Mutating a nanobody against a HicB-like antitoxin

The starting design was a 113-residue nanobody (VHH) directed at a HicB-like antitoxin domain-containing protein from Lactobacillales.

Target sequence: MLFYLAVFTQGERYITVTFPDIPSAITQGKTQEEALEMAQEVLGFALEDYEKYPKASDIVELQKQHPESTIAVIGIDMAAYNRRYHSKKAPNPFD

Starting nanobody: DVQLQASGGGSVQAGGSLRLSCVASQNISSMKFGGWYRQVPGSQRERVALIFGELASYAGSVEGRFTISRDNAKNSIYLQMNNLKPEDSAVYYCRARGSGYYWGQGTQVTVSS

Predicted starting complex, target first:
Amino acid sequence: MLFYLAVFTQGERYITVTFPDIPSAITQGKTQEEALEMAQEVLGFALEDYEKYPKASDIVELQKQHPESTIAVIGIDMAAYNRRYHSKKAPNPFD
Amino acid sequence: DVQLQASGGGSVQAGGSLRLSCVASQNISSMKFGGWYRQVPGSQRERVALIFGELASYAGSVEGRFTISRDNAKNSIYLQMNNLKPEDSAVYYCRARGSGYYWGQGTQVTVSS
């Protein structure tokens, strides 16, 4: 089980979600519920590219850097993610 | 199973442009995650561009030159590649979400100096 901090920033039409420790993981949602769902999805998608997972930042320090944003802990089980999204029958040119 | 068909590769001179297309066999209206990857034989795959809803993320080596987009009505994801360089030569693979994440077959891009 891996845990990373996500920064939720409210815009005009949507909530933008970024992961300070995973620069490639960015997504959005029109509601907080959608943004949370998308945050977990993008986290798994971005982590597929890592041989060694990045270190997680400290929540207190991150909140100081983003005083206008909501910070949440997003968990991902990469084994469960891989079972759901990497079917044994699905083609994968890199395996 | 979802099938992805990538096309639009070819040979171009440096500075040229190509547009890659990736067509899904199923409705992609829920396709909020997709992307393009590339691989040179003998090297690890490189993530080139990802699309998340209406937002995009790019590898630093292609930022400002490549644009990822999607057309839900056509079940397609596109990669517009401008100002191509010889180091962009690779087999390009698309990826999209269906009942899981799937890969398309590769399309070759060759950029001559």

All structures and binding outcomes described here were computed rather than measured. Numbering runs sequentially along each chain, without an antibody scheme.

The nanobody's CDRs straddled a target helix, with L50, F52, R95 and Y101 gathered around target F45. CDR2 reached the target strand I26–Q28, while framework Q39, R45, Y93 and W103 held target F94. Binder arginines formed salt bridges with target E41, E48 and D49.

1. The first design carried F33R/L55T. In CDR1, F33 had rested against target M38, E41 and V42; in CDR2, L55 had covered target I26, T27 and Q28. Put simply, the pair was predicted to make the binder stick less tightly, and the starting design remained the current lead. No reliable pose emerged. Losing hydrophobic surface may have mattered, but neither mutation could be blamed individually.

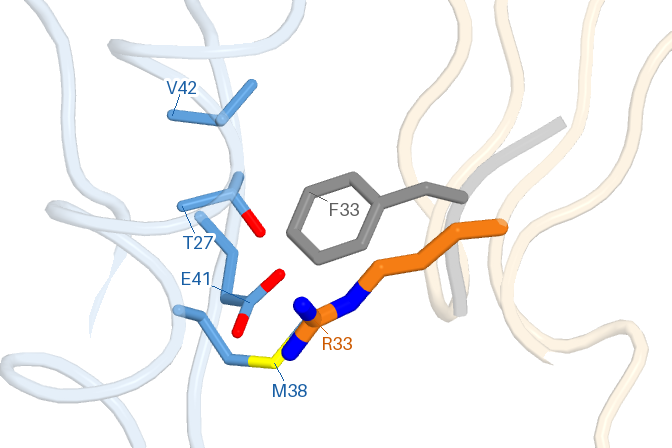
F33R, overlaid on the earlier pose near target T27, M38, E41 and V42, with the old side chain gray, the new one orange and target residues blue. Here and below, any dashes link polar atoms that lie close in one sampled model; a bond that most other predictions lack is treated as absent in the text.

2. G34S/Y101F altered a CDR1 glycine that grazed target F45 and a CDR3 tyrosine that touched target F45, Y81 and Y85. Binding was predicted to be about unchanged, and the pair was not kept. F101 retained target F45 and Y85, while S34 found no lasting partner. The tyrosine hydroxyl seemed dispensable, although opposing effects could have cancelled.

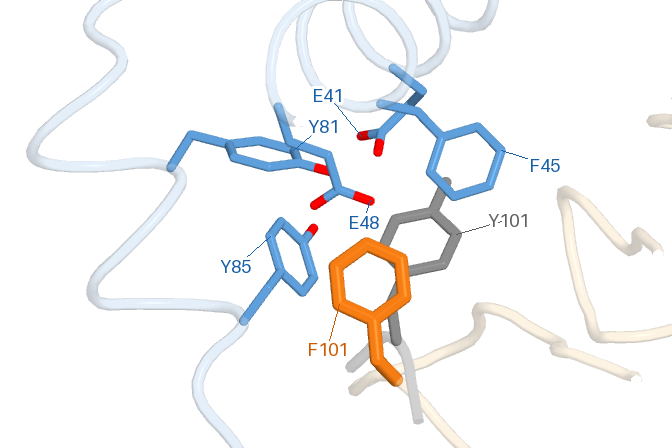
Y101F beside target E41, F45, E48, Y81 and Y85.

3. Y101T replaced the same tyrosine, with its contacts to target F45, Y81 and Y85, by a small polar residue. The models suggested that this binder may well bind more avidly, and it became the current lead. T101 touched target H86 and formed a backbone-to-backbone hydrogen bond with target Y85. Binder R97 gained contact with target F45 and a hydrogen bond to target Y81. Removing the ring, which phenylalanine had preserved, probably made room for both.

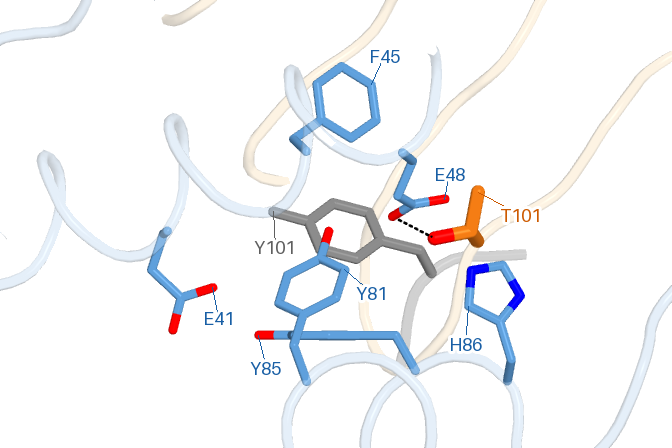
Y101T beside target E41, F45, E48, Y81, Y85 and H86.

4. L55Y put an aromatic ring where leucine had lain along target I26–Q28. The variant showed a predicted loss of affinity and was dropped. Its placement was uncertain, but tyrosine may have been too bulky to lie against this strand.

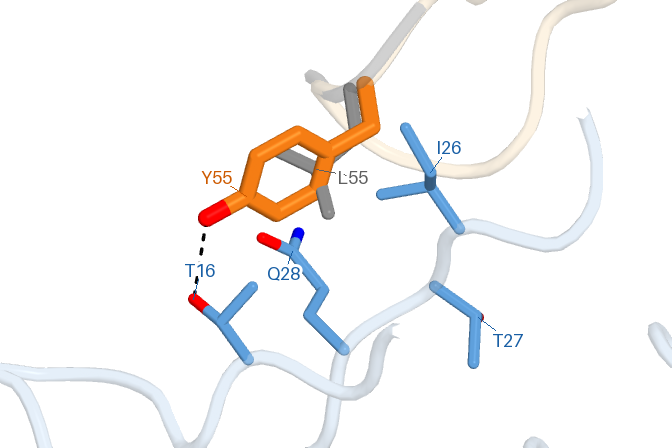
L55Y beside target T16, I26, T27 and Q28.

5. L55V/R97T shortened both the leucine on that strand and a CDR3 arginine. R97 had formed a salt bridge with target E41, hydrogen-bonded to that residue's backbone and to target Y81, and leaned on target F45, Y81 and Y85. The modelled complex seemed far more loosely bound, so the current lead stood. No dependable pose was found. Threonine plausibly lacked arginine's reach and charge, though valine may have shared the blame.

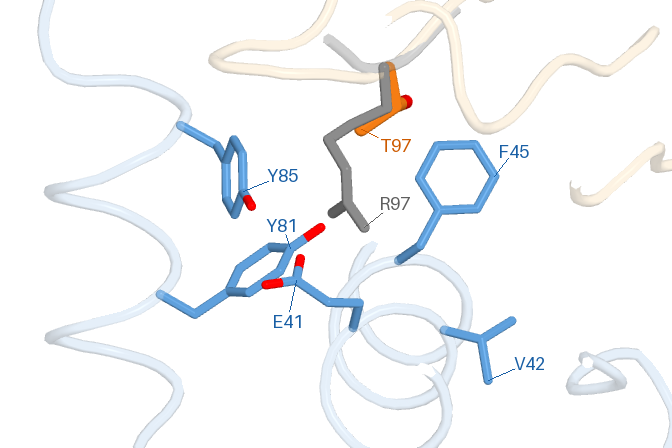
R97T, overlaid on the earlier pose near target E41, V42, F45, Y81 and Y85.

6. R97A alone cut back the side chain linking target E41 to F45, Y81 and Y85. Its predicted affinity came out behind the current lead's, and it was discarded. The binding mode was unresolved, but the result suggested that this arginine mattered in its own right.

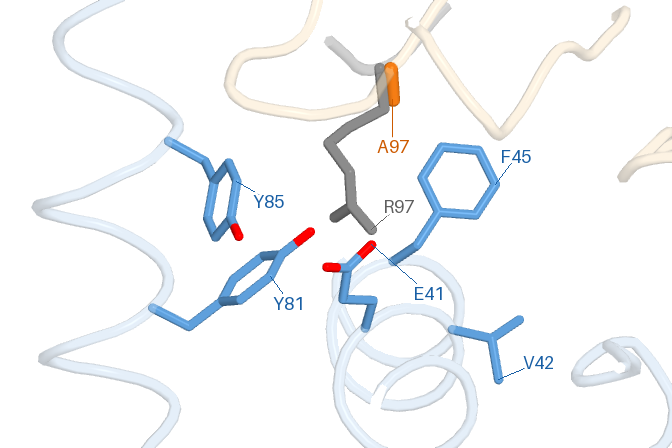
R97A beside target E41, V42, F45, Y81 and Y85.

7. F52H/R97T changed a CDR2 phenylalanine touching target T27, together with the arginine spanning target E41 and the aromatic cluster. The binder was expected to stick less tightly, and the pair was not adopted. H52 hydrogen-bonded to target T27 and touched M38 and V42, but T97 kept only target Y85. Binder Y37 also lost target D49. Histidine's new contacts apparently could not offset these losses.

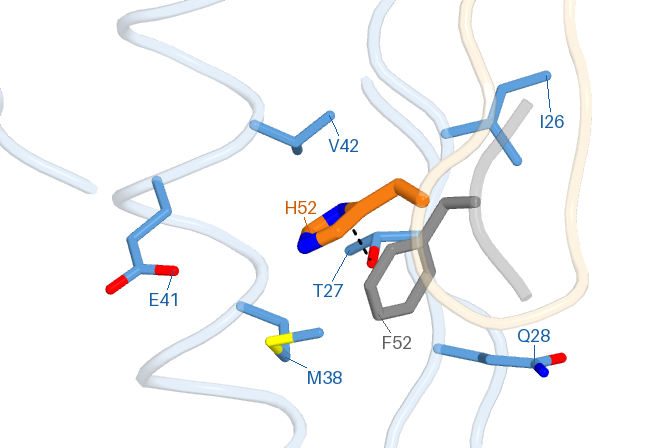
F52H beside target I26, T27, Q28, M38, E41 and V42.

8. R95S removed a CDR3 arginine that lay against target F45 and formed salt bridges with target E48 and D49. It was predicted to weaken binding greatly and was rejected. The complex could not be modelled with confidence. A short, neutral serine presumably left the acidic pair without an important partner.

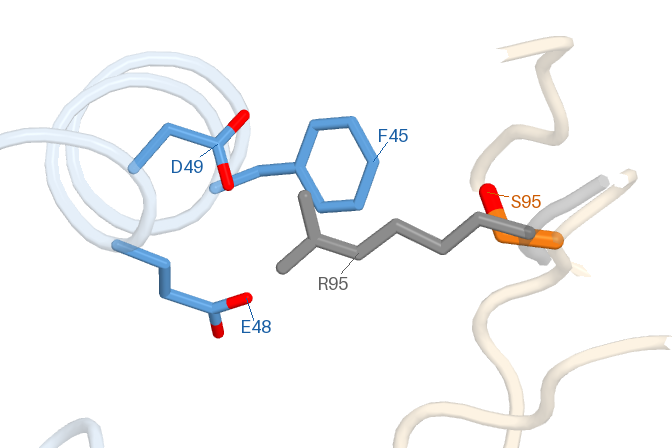
R95S beside target F45, E48 and D49.

9. R97S placed a small hydroxyl-bearing residue where arginine had engaged target E41, F45, Y81 and Y85. By prediction, this binder may well bind less avidly, and the current lead was retained. No trustworthy pose resulted. Serine's polarity seemed no substitute for a long, positively charged side chain.

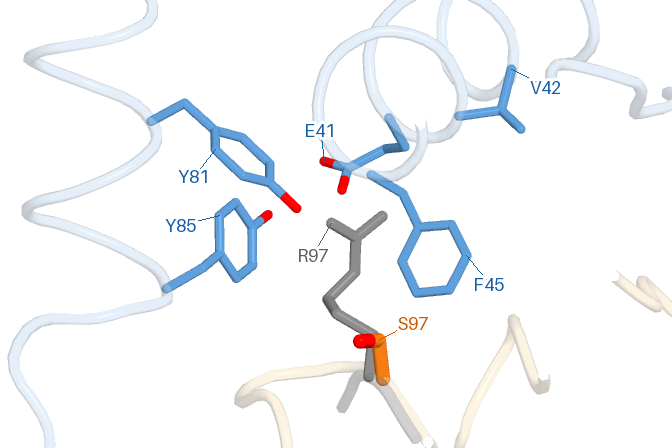
R97S beside target E41, V42, F45, Y81 and Y85.

10. S99M lengthened a CDR3 residue that only brushed target R84 and Y85. Predicted affinity stayed roughly level, and the mutation was not carried forward. Methionine made the same marginal contacts, suggesting that there was no pocket here for it to fill.

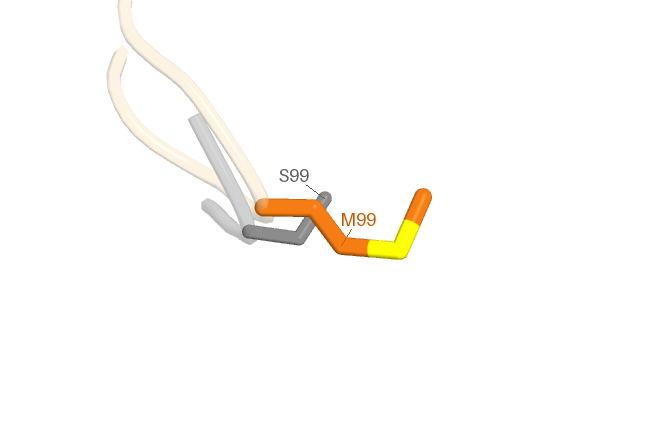
S99M, with no target residue near enough to be drawn.

11. G53N/L55A changed CDR2 at a glycine with no stable target contact and at the leucine covering target I26–Q28. The modelled complex seemed more tightly bound, and this design became the current lead. N53 hydrogen-bonded to target Q28 and E34 and touched target M38. A55 preserved the strand contacts, and the backbone of binder F52 gained a hydrogen bond to target T27. A smaller residue may have let the loop settle while asparagine secured it, but their contributions were not separated.

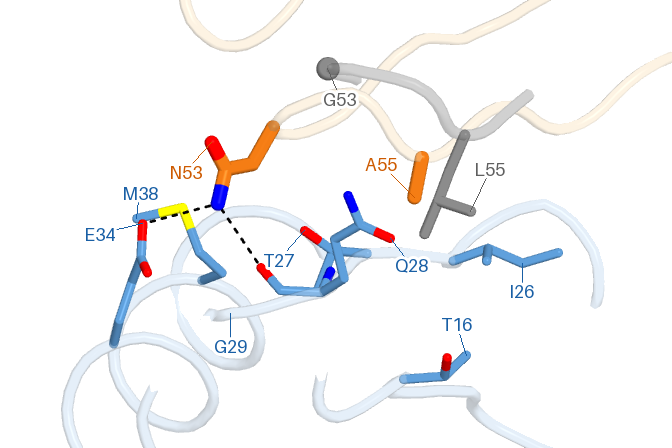
G53N/L55A beside target T16, I26, T27, Q28, G29, E34 and M38.

12. E54G removed a CDR2 glutamate that scarcely reached target Q28. Its predicted affinity came out ahead, making it the current lead. The contacts did not explain this: glycine was equally peripheral, and binder R97 lost some packing against target E41. Greater loop flexibility, or less negative charge near an acidic surface, might have helped.

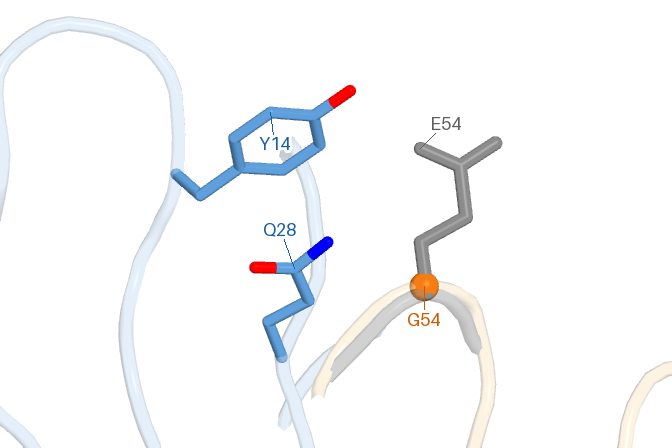
E54G beside target Y14 and Q28.

13. G98D/S99D introduced aspartates in CDR3, where glycine had skimmed target Y85 and serine target R84 and Y85. The binder was predicted to stick more tightly, and both mutations were kept. D98 remained marginal, whereas D99 formed a salt bridge with target K88. Charge complementarity with this basic stretch was a likely reason, although neither aspartate was tested alone.

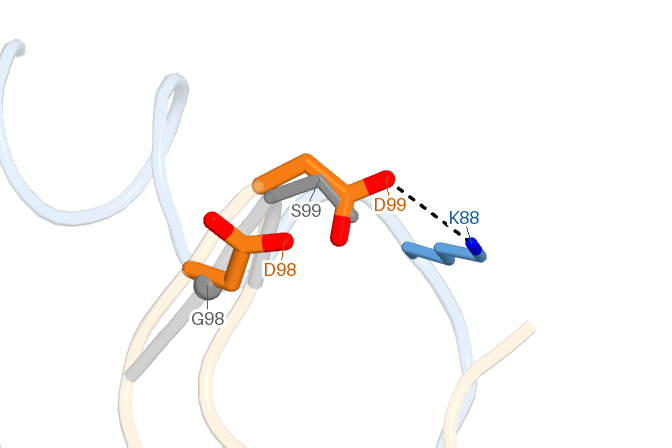
G98D/S99D beside target K88.

14. G34S, now by itself, added a side chain to the glycine that grazed target F45. It was predicted to weaken binding, and glycine was retained. S34 made no persistent contact. Binder R47 gained target F45 and A46, but binder F33 lost target M38 and binder Y37 lost target D49. Even a small side chain may have shifted how the nanobody sat.

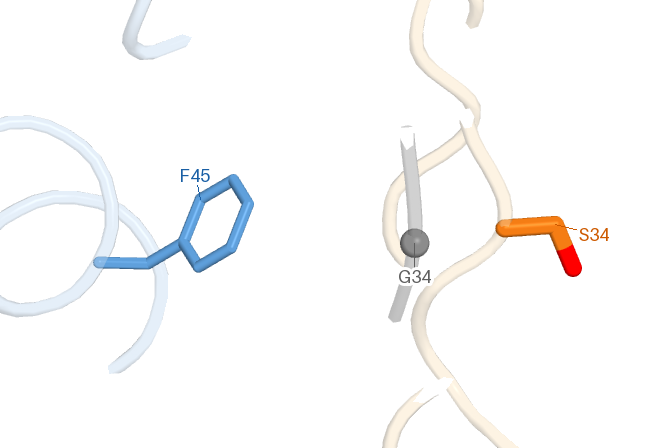
G34S beside target F45.

15. F33G removed the CDR1 ring that rested on target M38. The computed result was that this binder may well bind more avidly, and it became the current lead. G33 only skirted target F45, but binder K32 took over the contact with target M38, and binder T101 gained a hydrogen bond to target E48. The ring may have been hindering a better fit for other residues.

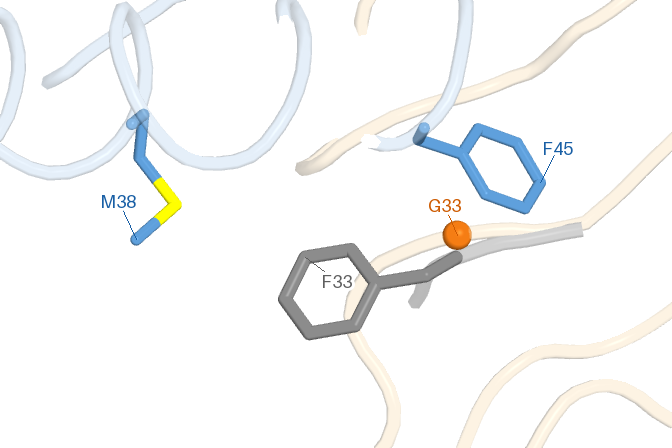
F33G beside target M38 and F45.

16. R97F offered an aromatic ring in place of the arginine joining target E41 to F45, Y81 and Y85. The variant showed a large predicted loss of affinity and was set aside. F97 touched only target F45, and binder Y37 lost target D49. Bulk apparently could not replace arginine's combination of flexibility, charge and hydrogen bonding.

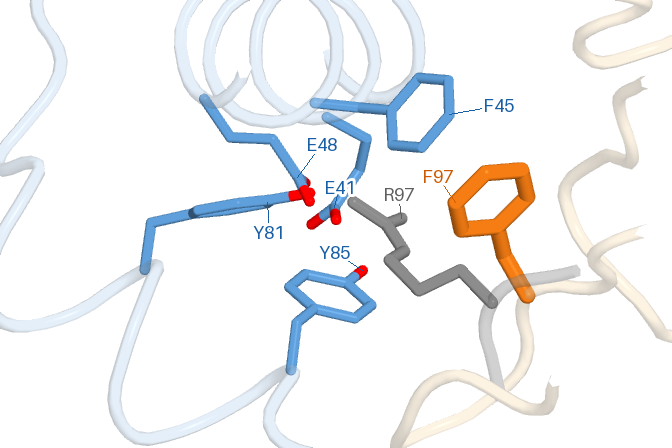
R97F beside target E41, F45, E48, Y81 and Y85.

17. G34R put a long, charged side chain at the glycine bordering target F45. The modelled complex seemed more loosely bound, and the current lead was unchanged. R34 found no steady partner. Binder R97 gained a salt bridge with target E48 but lost its hydrogen bond to the target E41 backbone, and binder R47 left target S24. As with serine, the added side chain seemed to disturb neighbouring contacts.

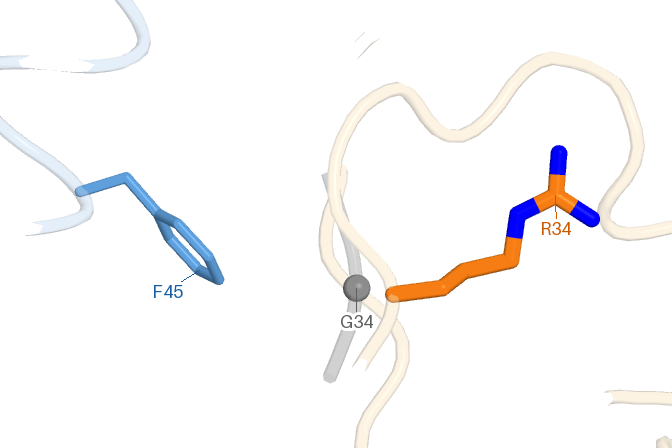
G34R beside target F45.

The best design overall was design 15, carrying F33G/G53N/E54G/L55A/G98D/S99D/Y101T. It was predicted to bind far better than the start, with a confidently modelled interface. In that final model, target K88 paired with binder D1 rather than D99, so that salt bridge was less certain.

Final nanobody: DVQLQASGGGSVQAGGSLRLSCVASQNISSMKGGGWYRQVPGSQRERVALIFNGAASYAGSVEGRFTISRDNAKNSIYLQMNNLKPEDSAVYYCRARDDGTYWGQGTQVTVSS

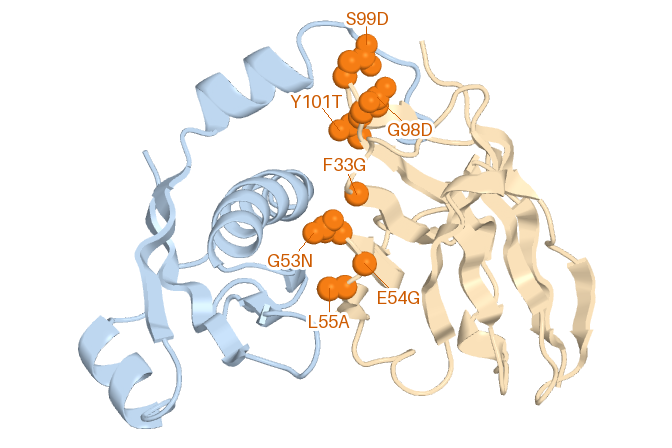
The final complex, with the target pale blue, the binder pale orange and side chains that differ from the start shown as orange spheres.

For this target, the predictions favored arginines at binder positions 95 and 97, pairing with target E48, D49 and E41 while lying against target F45. Binder L50 and F52 added hydrophobic cover there, and framework Y93 and W103, never varied, held target P93 and F94. Along the target strand, the favored CDR2 combined hydrogen-bonding N53 with small G54 and A55. The predictions also preferred glycine at binder positions 33 and 34, threonine over an aromatic ring at 101, and aspartates at 98 and 99 near the target's basic stretch. They argued against replacing either key arginine, enlarging position 55 to tyrosine, or adding a side chain at 34.